# Fitting a helical minibinder to RsfS

How can a small helical protein cover exposed hydrophobic side chains while satisfying the polar groups among them? That is the problem at this site on the ribosomal silencing factor RsfS from Chloroflexota, where aromatic rings and leucines lie beside acidic side chains and loop backbone. All structures and binding outcomes here are predictions from modeled complexes, not measurements.

Target sequence: MILQPPEIARLVTEIASDKQAIDVVVLDVHASCSFADYFVVCSGDSERQLNAIWDSILDALKEQGVLPLHKEGPAGSGWLLADFGAVVVHIFAPAEREYYQLEQLWKDAVPVLRIQ

Starting binder, 64 residues: QSRIELIAQQIEELQEEIKTVEEEMEEEEEEEDEEEVEELARILFALKRFLRLAKSKLKVVEAQ

In silico complex, binder last:
Amino acid sequence: MILQPPEIARLVTEIASDKQAIDVVVLDVHASCSFADYFVVCSGDSERQLNAIWDSILDALKEQGVLPLHKEGPAGSGWLLADFGAVVVHIFAPAEREYYQLEQLWKDAVPVLRIQ
Amino acid sequence: QSRIELIAQQIEELQEEIKTVEEEMEEEEEEEDEEEVEELARILFALKRFLRLAKSKLKVVEAQ
């Protein structure tokens, strides 16, 4: 069975929450973004935690046969990104989360799930 | 409009926005407004990252 985009986003959210990510949000971006349907956005308090969240998501999705098309980092920049096609995962340090505010940058993005 | 065309159009839009921000940043550098330059630099970094995502997606879709 092949995971559909909402199922991928939900799984990512569960993994991030299990790794103690804070403020996990799923944004529906299909109205303004031509290259993805969902952004999953979350934060971690240290480079080590950013990498732990990142690695756990990559490993779990690989077990489901879902590999990233594109990845950007490093964790030291405060913004890790993993592109799984329809779902793009963003893992921020707190300062970078506040600066970029992806919810505002992508006009018409709709939060469809939030875990504090 | 096809998915390839939509992605290509958004790539062009991102490229134009990047150019606008780069021009604005040059003006703020000349006026020595360091806070505005830093804010524009963050916007530029994000736009370039999304441009790379869009280009990567276009390659995948074109290969299918």
């Amino acid at each position: 069975m092949i995971l559909q985009p909402p199922e991928i986003a939900r799984l990512v959210t569960e993994i991030a929450s299990d790794k103690q990510a804070i403020d996990v949000v799923v944004l529906d971006v299909h109205a303004s973004c031509s290259f993805a349907d969902y952004f999953v956005v979350c934060s971690g308090d240290s480079e080590r935690q950013l990498n732990a969240i990142w690695d756990s998501i990559l490993d779990a999705l690989k077990e489901q046969g879902v590999l990233p098309l594109h990845k950007e980092g490093p964790a030291g920049s405060g913004w890790l990104l993993a592109d799984f096609g329809a779902v793009v995962v963003h893992i921020f340090a707190p300062a970078e989360r506040e600066y970029y505010q992806l919810e505002q940058l992508w006009k018409d993005a709709v939060p469809v799930l939030r875990i504090q | 409009q096809s998915r390839i065309e939509l992605i290509a159009q958004q790539i062009e839009e991102l490229q134009e926005e990047i150019k606008t921000v780069e021009e604005e940043m040059e003006e703020e550098e000349e006026e020595e407004d360091e806070e505005e330059v830093e804010e524009l630099a963050r916007i530029l970094f994000a736009l370039k990252r999304f441009l790379r995502l869009a280009k990567s997606k276009l390659k995948v879709v074109e290969a299918q």

The binder meets the target mainly through helix 2, with helix 1 alongside a target loop. Every mutation is in the binder, and each mutant is compared with the parent, the best design so far.

## Helix 2 and the aromatic surface

What follows from changing Arg42 to Tyr, Ala46 to Ile and Arg49 to Ile, all in helix 2?

Prediction: Binding is greatly impaired, and the model cannot place the mutant reliably. In the parent, Arg42 meets the target's Tyr99, Ala46 its Trp79 and Tyr100, and Arg49 forms a salt bridge with its Glu72. The new side chains may fit poorly, but their effects cannot be separated.

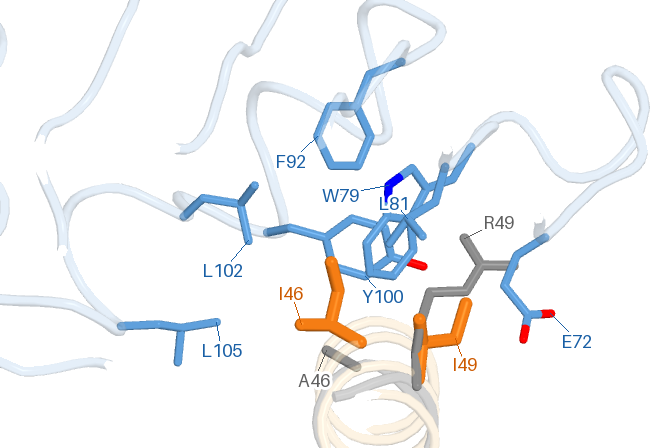
Arg49 to Ile and Ala46 to Ile near target Glu72, Trp79 and Tyr100, with old side chains gray, new ones orange and target residues blue. Here and below, any dashes link polar atoms that lie close in one sampled model; the text follows the consensus of the predictions, so the two can differ.

How does Ala46 to Ile fare together with Ala54 to Asp, farther along helix 2?

Prediction: This is a far poorer predicted binder. Ile46 adds contact with the target's Leu105, but Asp54 puts a charge against its Phe35, probably at a cost in lost hydration. Binder Gln10 also loses hydrogen bonds to the backbone of target Ser32 and Ser34.

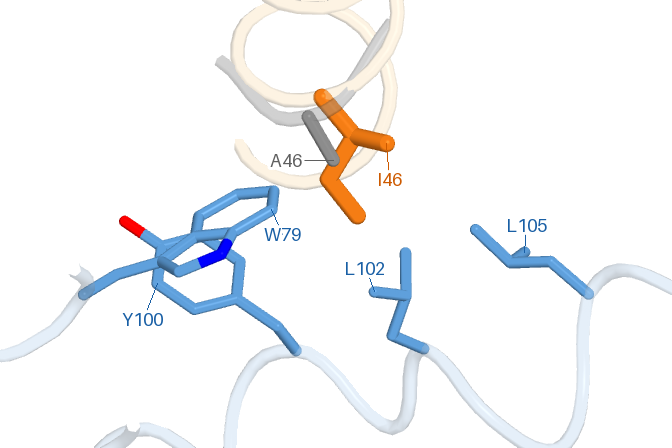
Ala46 to Ile beside target Trp79, Tyr100, Leu102 and Leu105.

What happens with Gln10 to Glu in helix 1 and Phe50 to Val in helix 2?

Prediction: The mutant scores far below the parent. Phe50 fills a pocket formed by target Phe35, Phe39, Trp79, His90, Leu102, Leu105 and Trp106, whereas valine reaches only Trp106 and probably leaves a cavity. Glu10, lacking glutamine's amide donor, loses the bond to the target's Ser32 backbone.

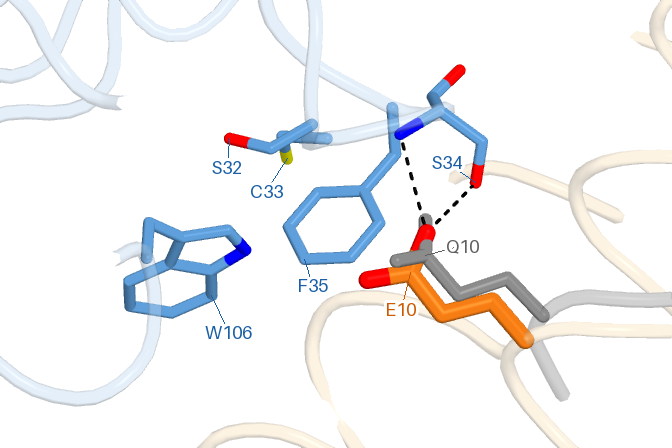
Gln10 to Glu beside target Ser32, Ser34 and Phe35.

What about Leu6 to Tyr in helix 1, with Arg42 to Ile and Phe50 to Leu?

Prediction: The mutant is much less likely to bind, by the model, which finds no dependable arrangement. Leu6 only grazes the target's Ser34, and Arg42 meets its Tyr99. Phe50 is the likeliest loss, since leucine is hydrophobic but lacks a broad ring to set against the pocket's aromatics.

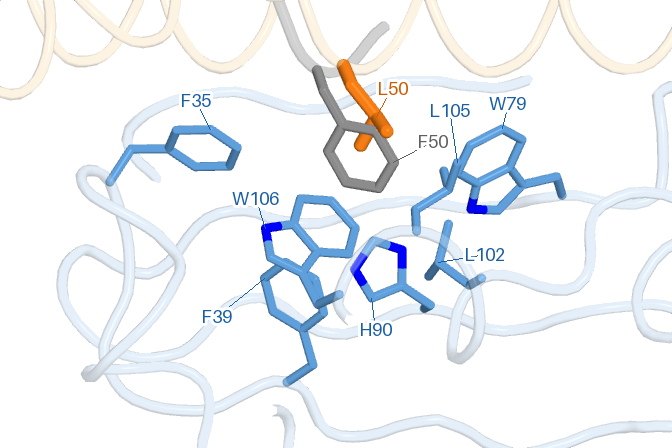
Phe50 to Leu among target Phe35, Phe39, Trp79 and Trp106.

## The two ends of the helix 2 interface

What is the effect of Glu31 to Ala in helix 1 and Ser56 to Val in helix 2?

Prediction: The pair is predicted to improve binding, and this mutant becomes the parent. Val56 lies against the target's His70, as serine does, but offers its ring more nonpolar surface. Position 31 has no lasting target contact in either form, although alanine may stabilize the helix. Either mutation could contribute.

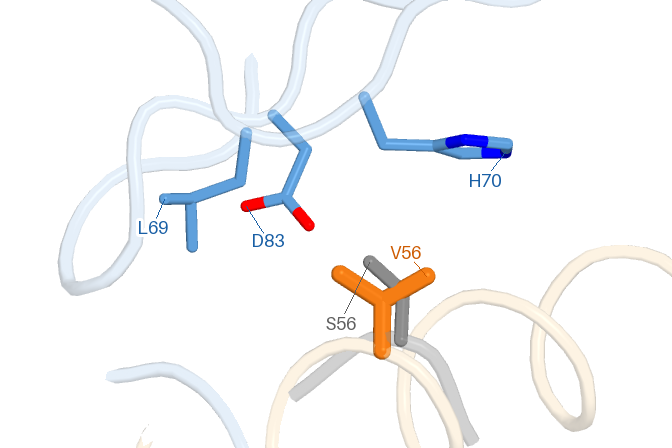
Ser56 to Val near target Leu69, His70 and Asp83.

How do Arg42 to Ala and Ala46 to Val compare with this parent?

Prediction: Predicted binding is essentially unchanged, so the parent stays. Ala42 still touches the target's Tyr99 but gives up arginine's hydrogen bond to that residue's backbone and its contact with Tyr100. Val46 reaches target Tyr100 as well as Trp79, so loss and gain may offset each other.

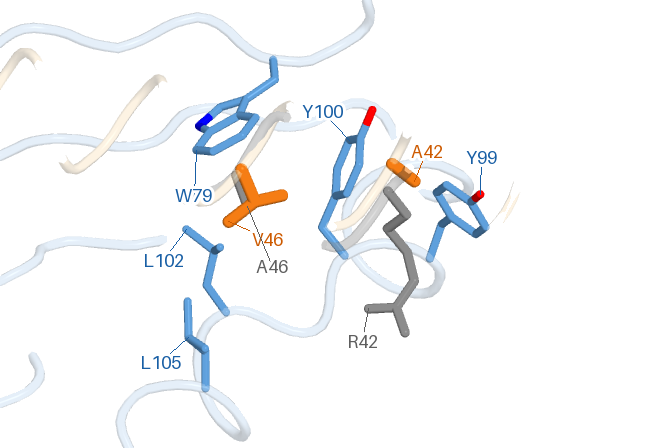
Ala46 to Val and Arg42 to Ala near target Trp79, Tyr99 and Tyr100.

What comes of Glu38 to His, Glu39 to Lys and Arg42 to Gly, early in helix 2?

Prediction: The result is a better predicted binder, and all three mutations pass into the new parent. His38 keeps a backbone hydrogen bond to the target's Tyr99 and adds close contact with it. Gly42 bonds to Tyr99 through its own backbone, while position 39 still has no persistent partner. Removing arginine may let the tyrosine settle against the helix, though no mutation is isolated.

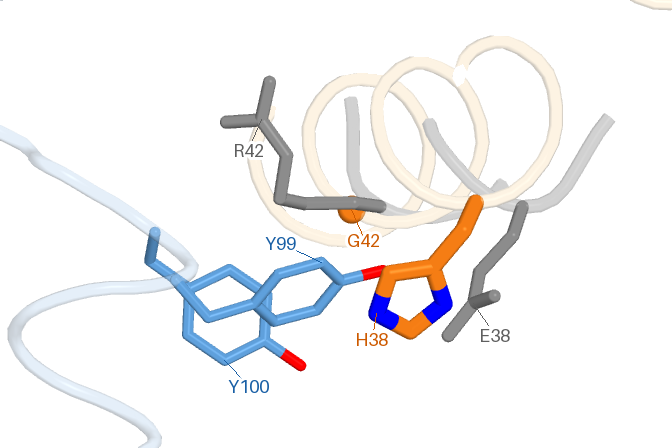
Arg42 to Gly and Glu38 to His beside target Tyr99 and Tyr100.

## The strand surface and neighboring loops

What do Leu6 to Ile in helix 1 and Leu53 to Ser in helix 2 do?

Prediction: Predicted binding is sharply reduced, and the complex is too uncertain to interpret. Leu6 is peripheral, but Leu53 nestles among target Phe35, His70, Leu81, Asp83 and Val88. A short, polar serine would probably leave this largely nonpolar hollow unfilled.

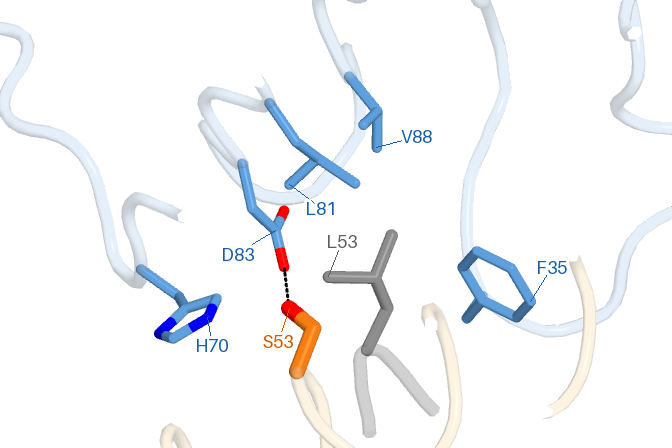
Leu53 to Ser among target Phe35, His70, Leu81, Asp83 and Val88.

How does helix 2 respond to Phe45 to His, Arg49 to Gln and Ala54 to Phe?

Prediction: The mutant scores far below the parent and has no trustworthy placement. Histidine offers less nonpolar surface than Phe45 to the target's Trp79 and Tyr100, and glutamine cannot keep Arg49's salt bridge with its Glu72. Phe54 may crowd target Phe35, which alanine already touches. The blame cannot be apportioned.

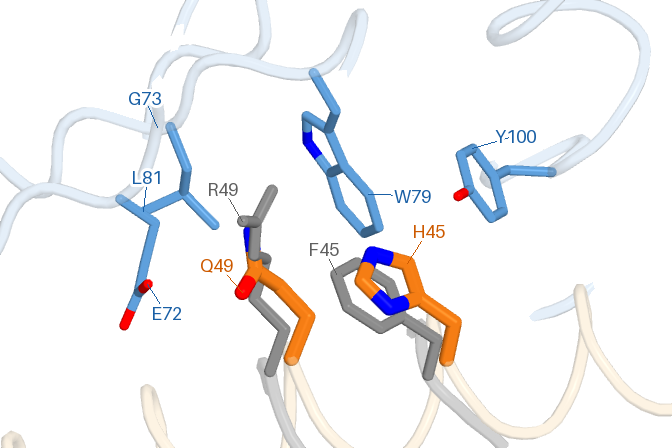
Arg49 to Gln and Phe45 to His near target Glu72, Trp79 and Tyr100.

What results from Leu6 to Lys in helix 1 and Lys57 to Arg in helix 2?

Prediction: The mutant scores level with the parent and is not kept. Lys6, like leucine, only brushes the target's Ser34. Arg57 keeps lysine's hydrogen bond to the backbone of target Gly85 and adds one to that of Phe35. Either long, basic side chain appears to suit these loops.

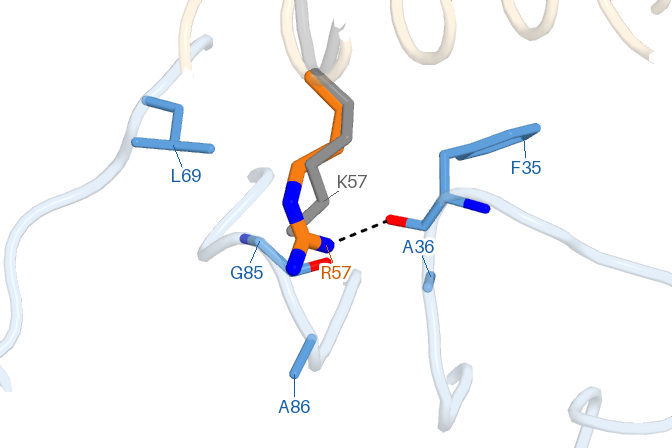
Lys57 to Arg near target Phe35, Gly85 and Ala86.

What happens when helix 2 takes Phe45 to Arg, Ala46 to Tyr and Phe50 to Val?

Prediction: These mutations are predicted to impair binding severely, leaving the binder's position unresolved. All three original residues touch the target's Trp79. Arginine brings charge to this aromatic surface, tyrosine needs much more room than alanine, and valine probably underfills the pocket.

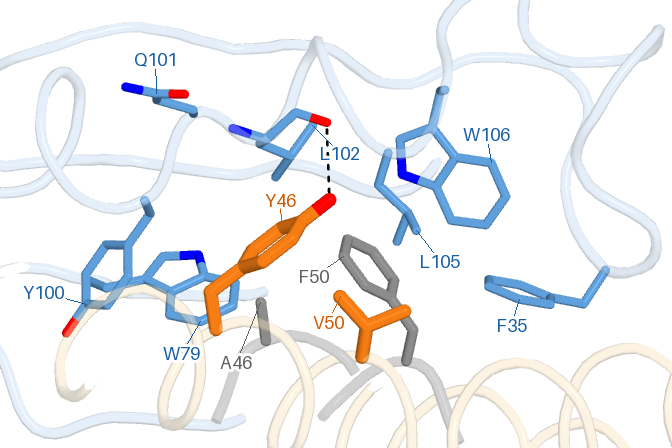
Phe50 to Val and Ala46 to Tyr near target Trp79, Tyr100 and Trp106.

## Helix 1 and the rim of the site

What is the effect of Arg3 to Lys and Leu6 to Glu in helix 1, with Ile43 to Lys in helix 2?

Prediction: Predicted binding hardly moves. Lys3 turns a glancing contact with the target's Ser34 into a hydrogen bond to its backbone, while Glu6 stays marginal. Lys43 meets target Leu105 more fully than isoleucine does. These edge positions probably leave charges exposed to water.

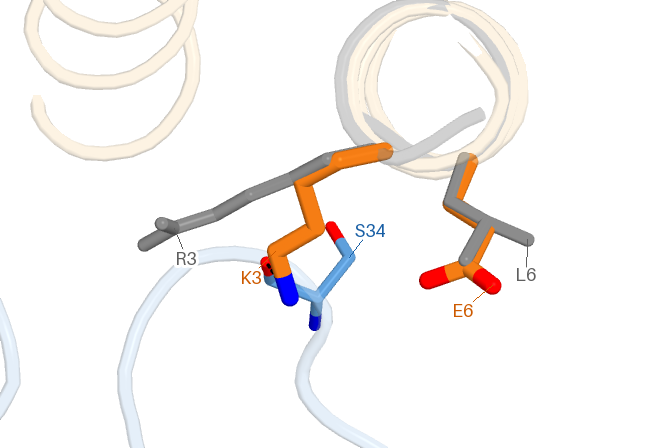
Arg3 to Lys and Leu6 to Glu beside target Ser34.

How do Ile7 to Val in helix 1 and Arg49 to Val in helix 2 fare?

Prediction: The mutant is about as likely to bind as the parent, by the model. Val7 preserves contact with the target's Ser34. Val49 still touches target Trp79 but loses the hydrogen bond to its backbone, the Glu72 salt bridge and the Leu81 contact. Those interactions appear dispensable here, which weakens the case against the earlier Arg49 mutations.

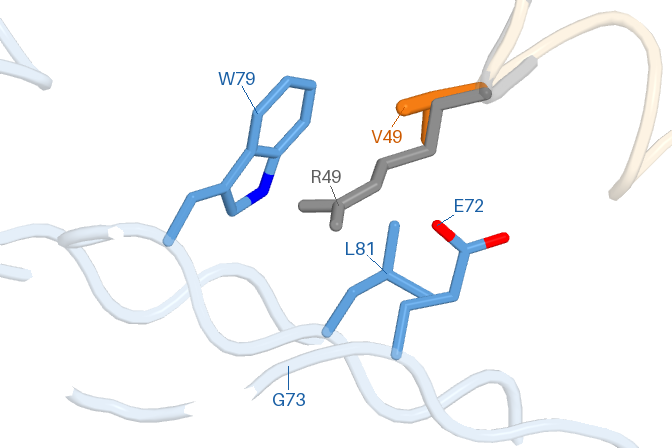
Arg49 to Val near target Glu72, Trp79 and Leu81.

What about Leu6 to Trp in helix 1, with His38 to Phe and Val56 to Ile in helix 2?

Prediction: There is no clear change in predicted binding. Trp6 spreads over the target from Ala31 to Ser34, and Phe38 reproduces histidine's contacts with its Tyr99. Ile56 keeps target His70 but loses Leu69, which valine touches in this parent, and binder Gln10 loses contact with target Phe35. The wider coverage brings no net gain.

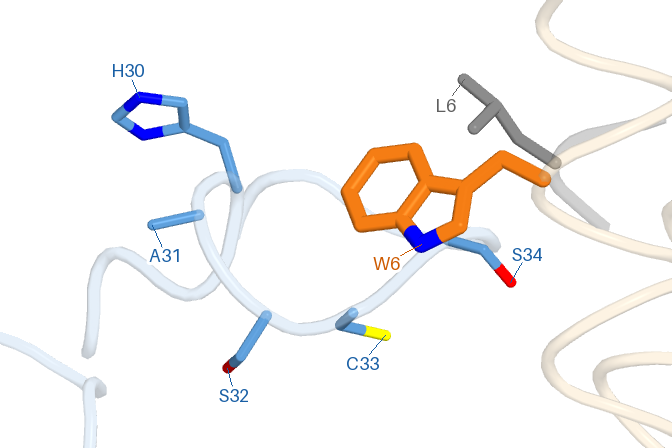
Leu6 to Trp along the target from His30 to Ser34.

What follows from Arg3 to His in helix 1 and Val60 to Met in helix 2?

Prediction: This is a comparable predicted binder, and the parent again stays. His3 gains a hydrogen bond to the target's Ser34 backbone, and Met60 takes over valine's contact with its Leu69. An exposed hydrogen bond may do little more than replace one with water.

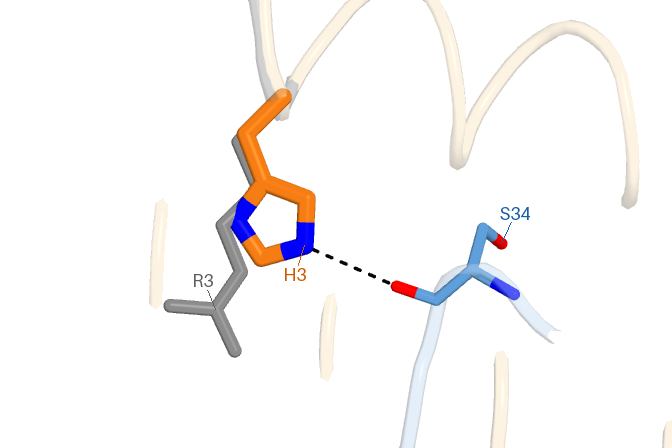
Arg3 to His beside target Ser34.

## The central face of helix 2

What do Arg52 to Tyr, Leu53 to Tyr and Val56 to Asp do?

Prediction: Predicted binding falls steeply. Tyr52 forfeits the salt bridge with the target's Glu72. Tyr53 hydrogen-bonds to target Asp83 but loses Leu81, and Asp56 bonds to target His70 but loses Leu69. Binder Arg49 and Val60 also lose contact with Leu81 and Leu69, respectively. The new polar bonds apparently cannot make up for these losses.

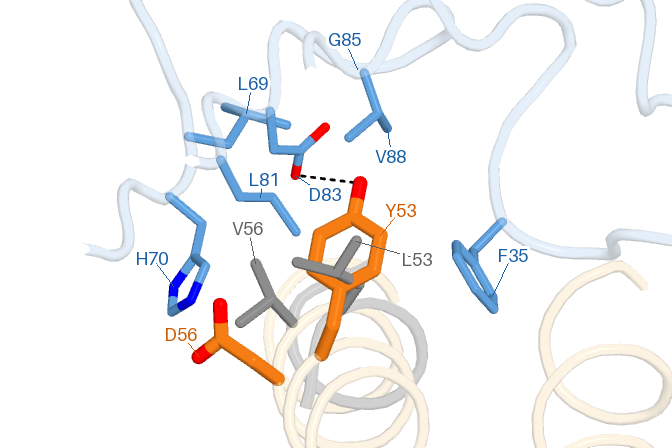
Leu53 to Tyr and Val56 to Asp near target His70, Leu81 and Asp83.

How do Ala46 to Gly and Ala54 to Ser compare with the parent?

Prediction: The mutant is a poorer predicted binder. Gly46 retains only faint contact with the target's Trp79, as does Ser54 with its Phe35. Each alanine methyl probably fills a small gap against a ring, and both replacements are also weaker helix formers.

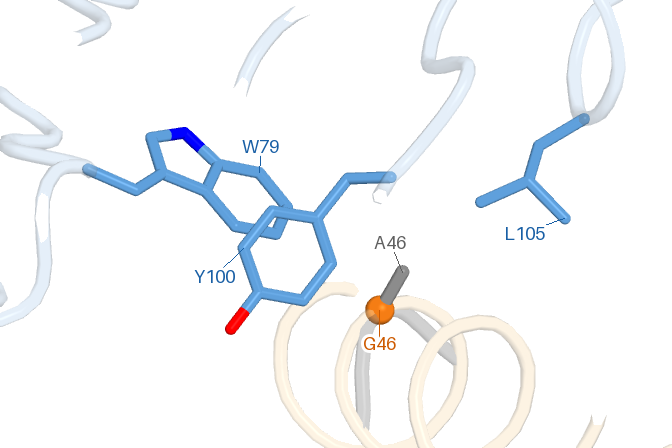
Ala46 to Gly near target Trp79, Tyr100 and Leu105.

What comes of His38 to Glu together with Leu53 to Phe?

Prediction: The mutant is far less likely to bind, by the model. Glu38 keeps histidine's contacts with the target's Tyr99 and adds a hydrogen bond. Phe53, like tyrosine, loses target Leu81. Since earlier parents carry Glu38, the likelier cause is a rigid ring fitting poorly where branched leucine sits.

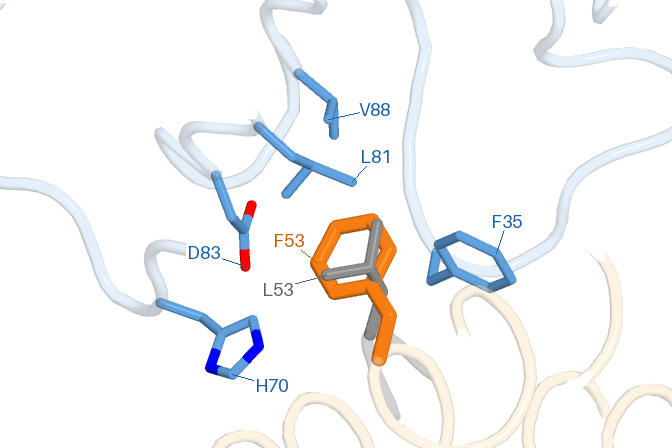
Leu53 to Phe among target Phe35, His70, Leu81 and Val88.

What happens with Gln10 to Asn in helix 1, plus Ala46 to Leu and Phe50 to Lys?

Prediction: The mutant scores far below the parent, with no credible docking arrangement. Asparagine may be too short for Gln10's bonds to target Ser32 and Ser34, leucine may crowd target Trp79, and lysine would bring charge into the hydrophobic pocket.

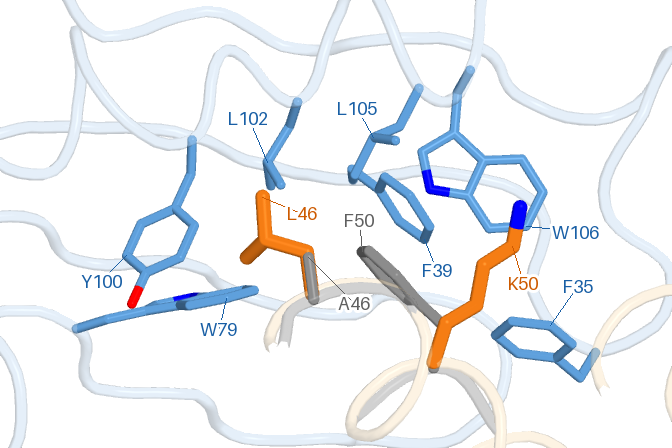
Phe50 to Lys and Ala46 to Leu, with the mutant laid onto the parent's pose, near target Phe35, Trp79 and Trp106.

## What the target asks of a binder

The best design carries Glu31 to Ala, Glu38 to His, Glu39 to Lys, Arg42 to Gly and Ser56 to Val. It is a far better predicted binder than the starting design, and its interface is modeled with confidence.

Final binder: QSRIELIAQQIEELQEEIKTVEEEMEEEEEAEDEEEVHKLAGILFALKRFLRLAKVKLKVVEAQ

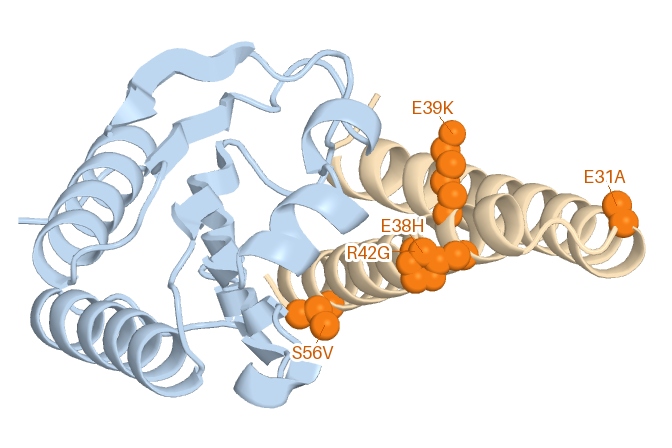
The final complex, with the target pale blue, the binder pale orange and side chains that differ from the start as orange spheres.

The predictions favor phenylalanine at binder position 50, filling the aromatic pocket, and leucine at 53, reaching target Leu81. Every mutant that replaces either fares far worse, though always with other mutations present. Around them, the model favors Phe45 against target Trp79 and Tyr100, small nonpolar side chains at 46 and 54, and valine or isoleucine at 56 against target His70.

Near target Tyr99, the favored combination is glycine at binder position 42 with histidine or phenylalanine at 38. Binder Gln10 and a basic residue at 57 supply hydrogen bonds to the target's loops, while binder positions 3, 6, 7, 43, 49 and 60 tolerate some variation.

The predictions argue against shrinking or charging binder residue 50, putting a ring or a small polar group at 53, and placing bulk or polarity at 54. Extra hydrogen bonds at the rim bring no clear predicted gain, so a close nonpolar fit at the center comes first.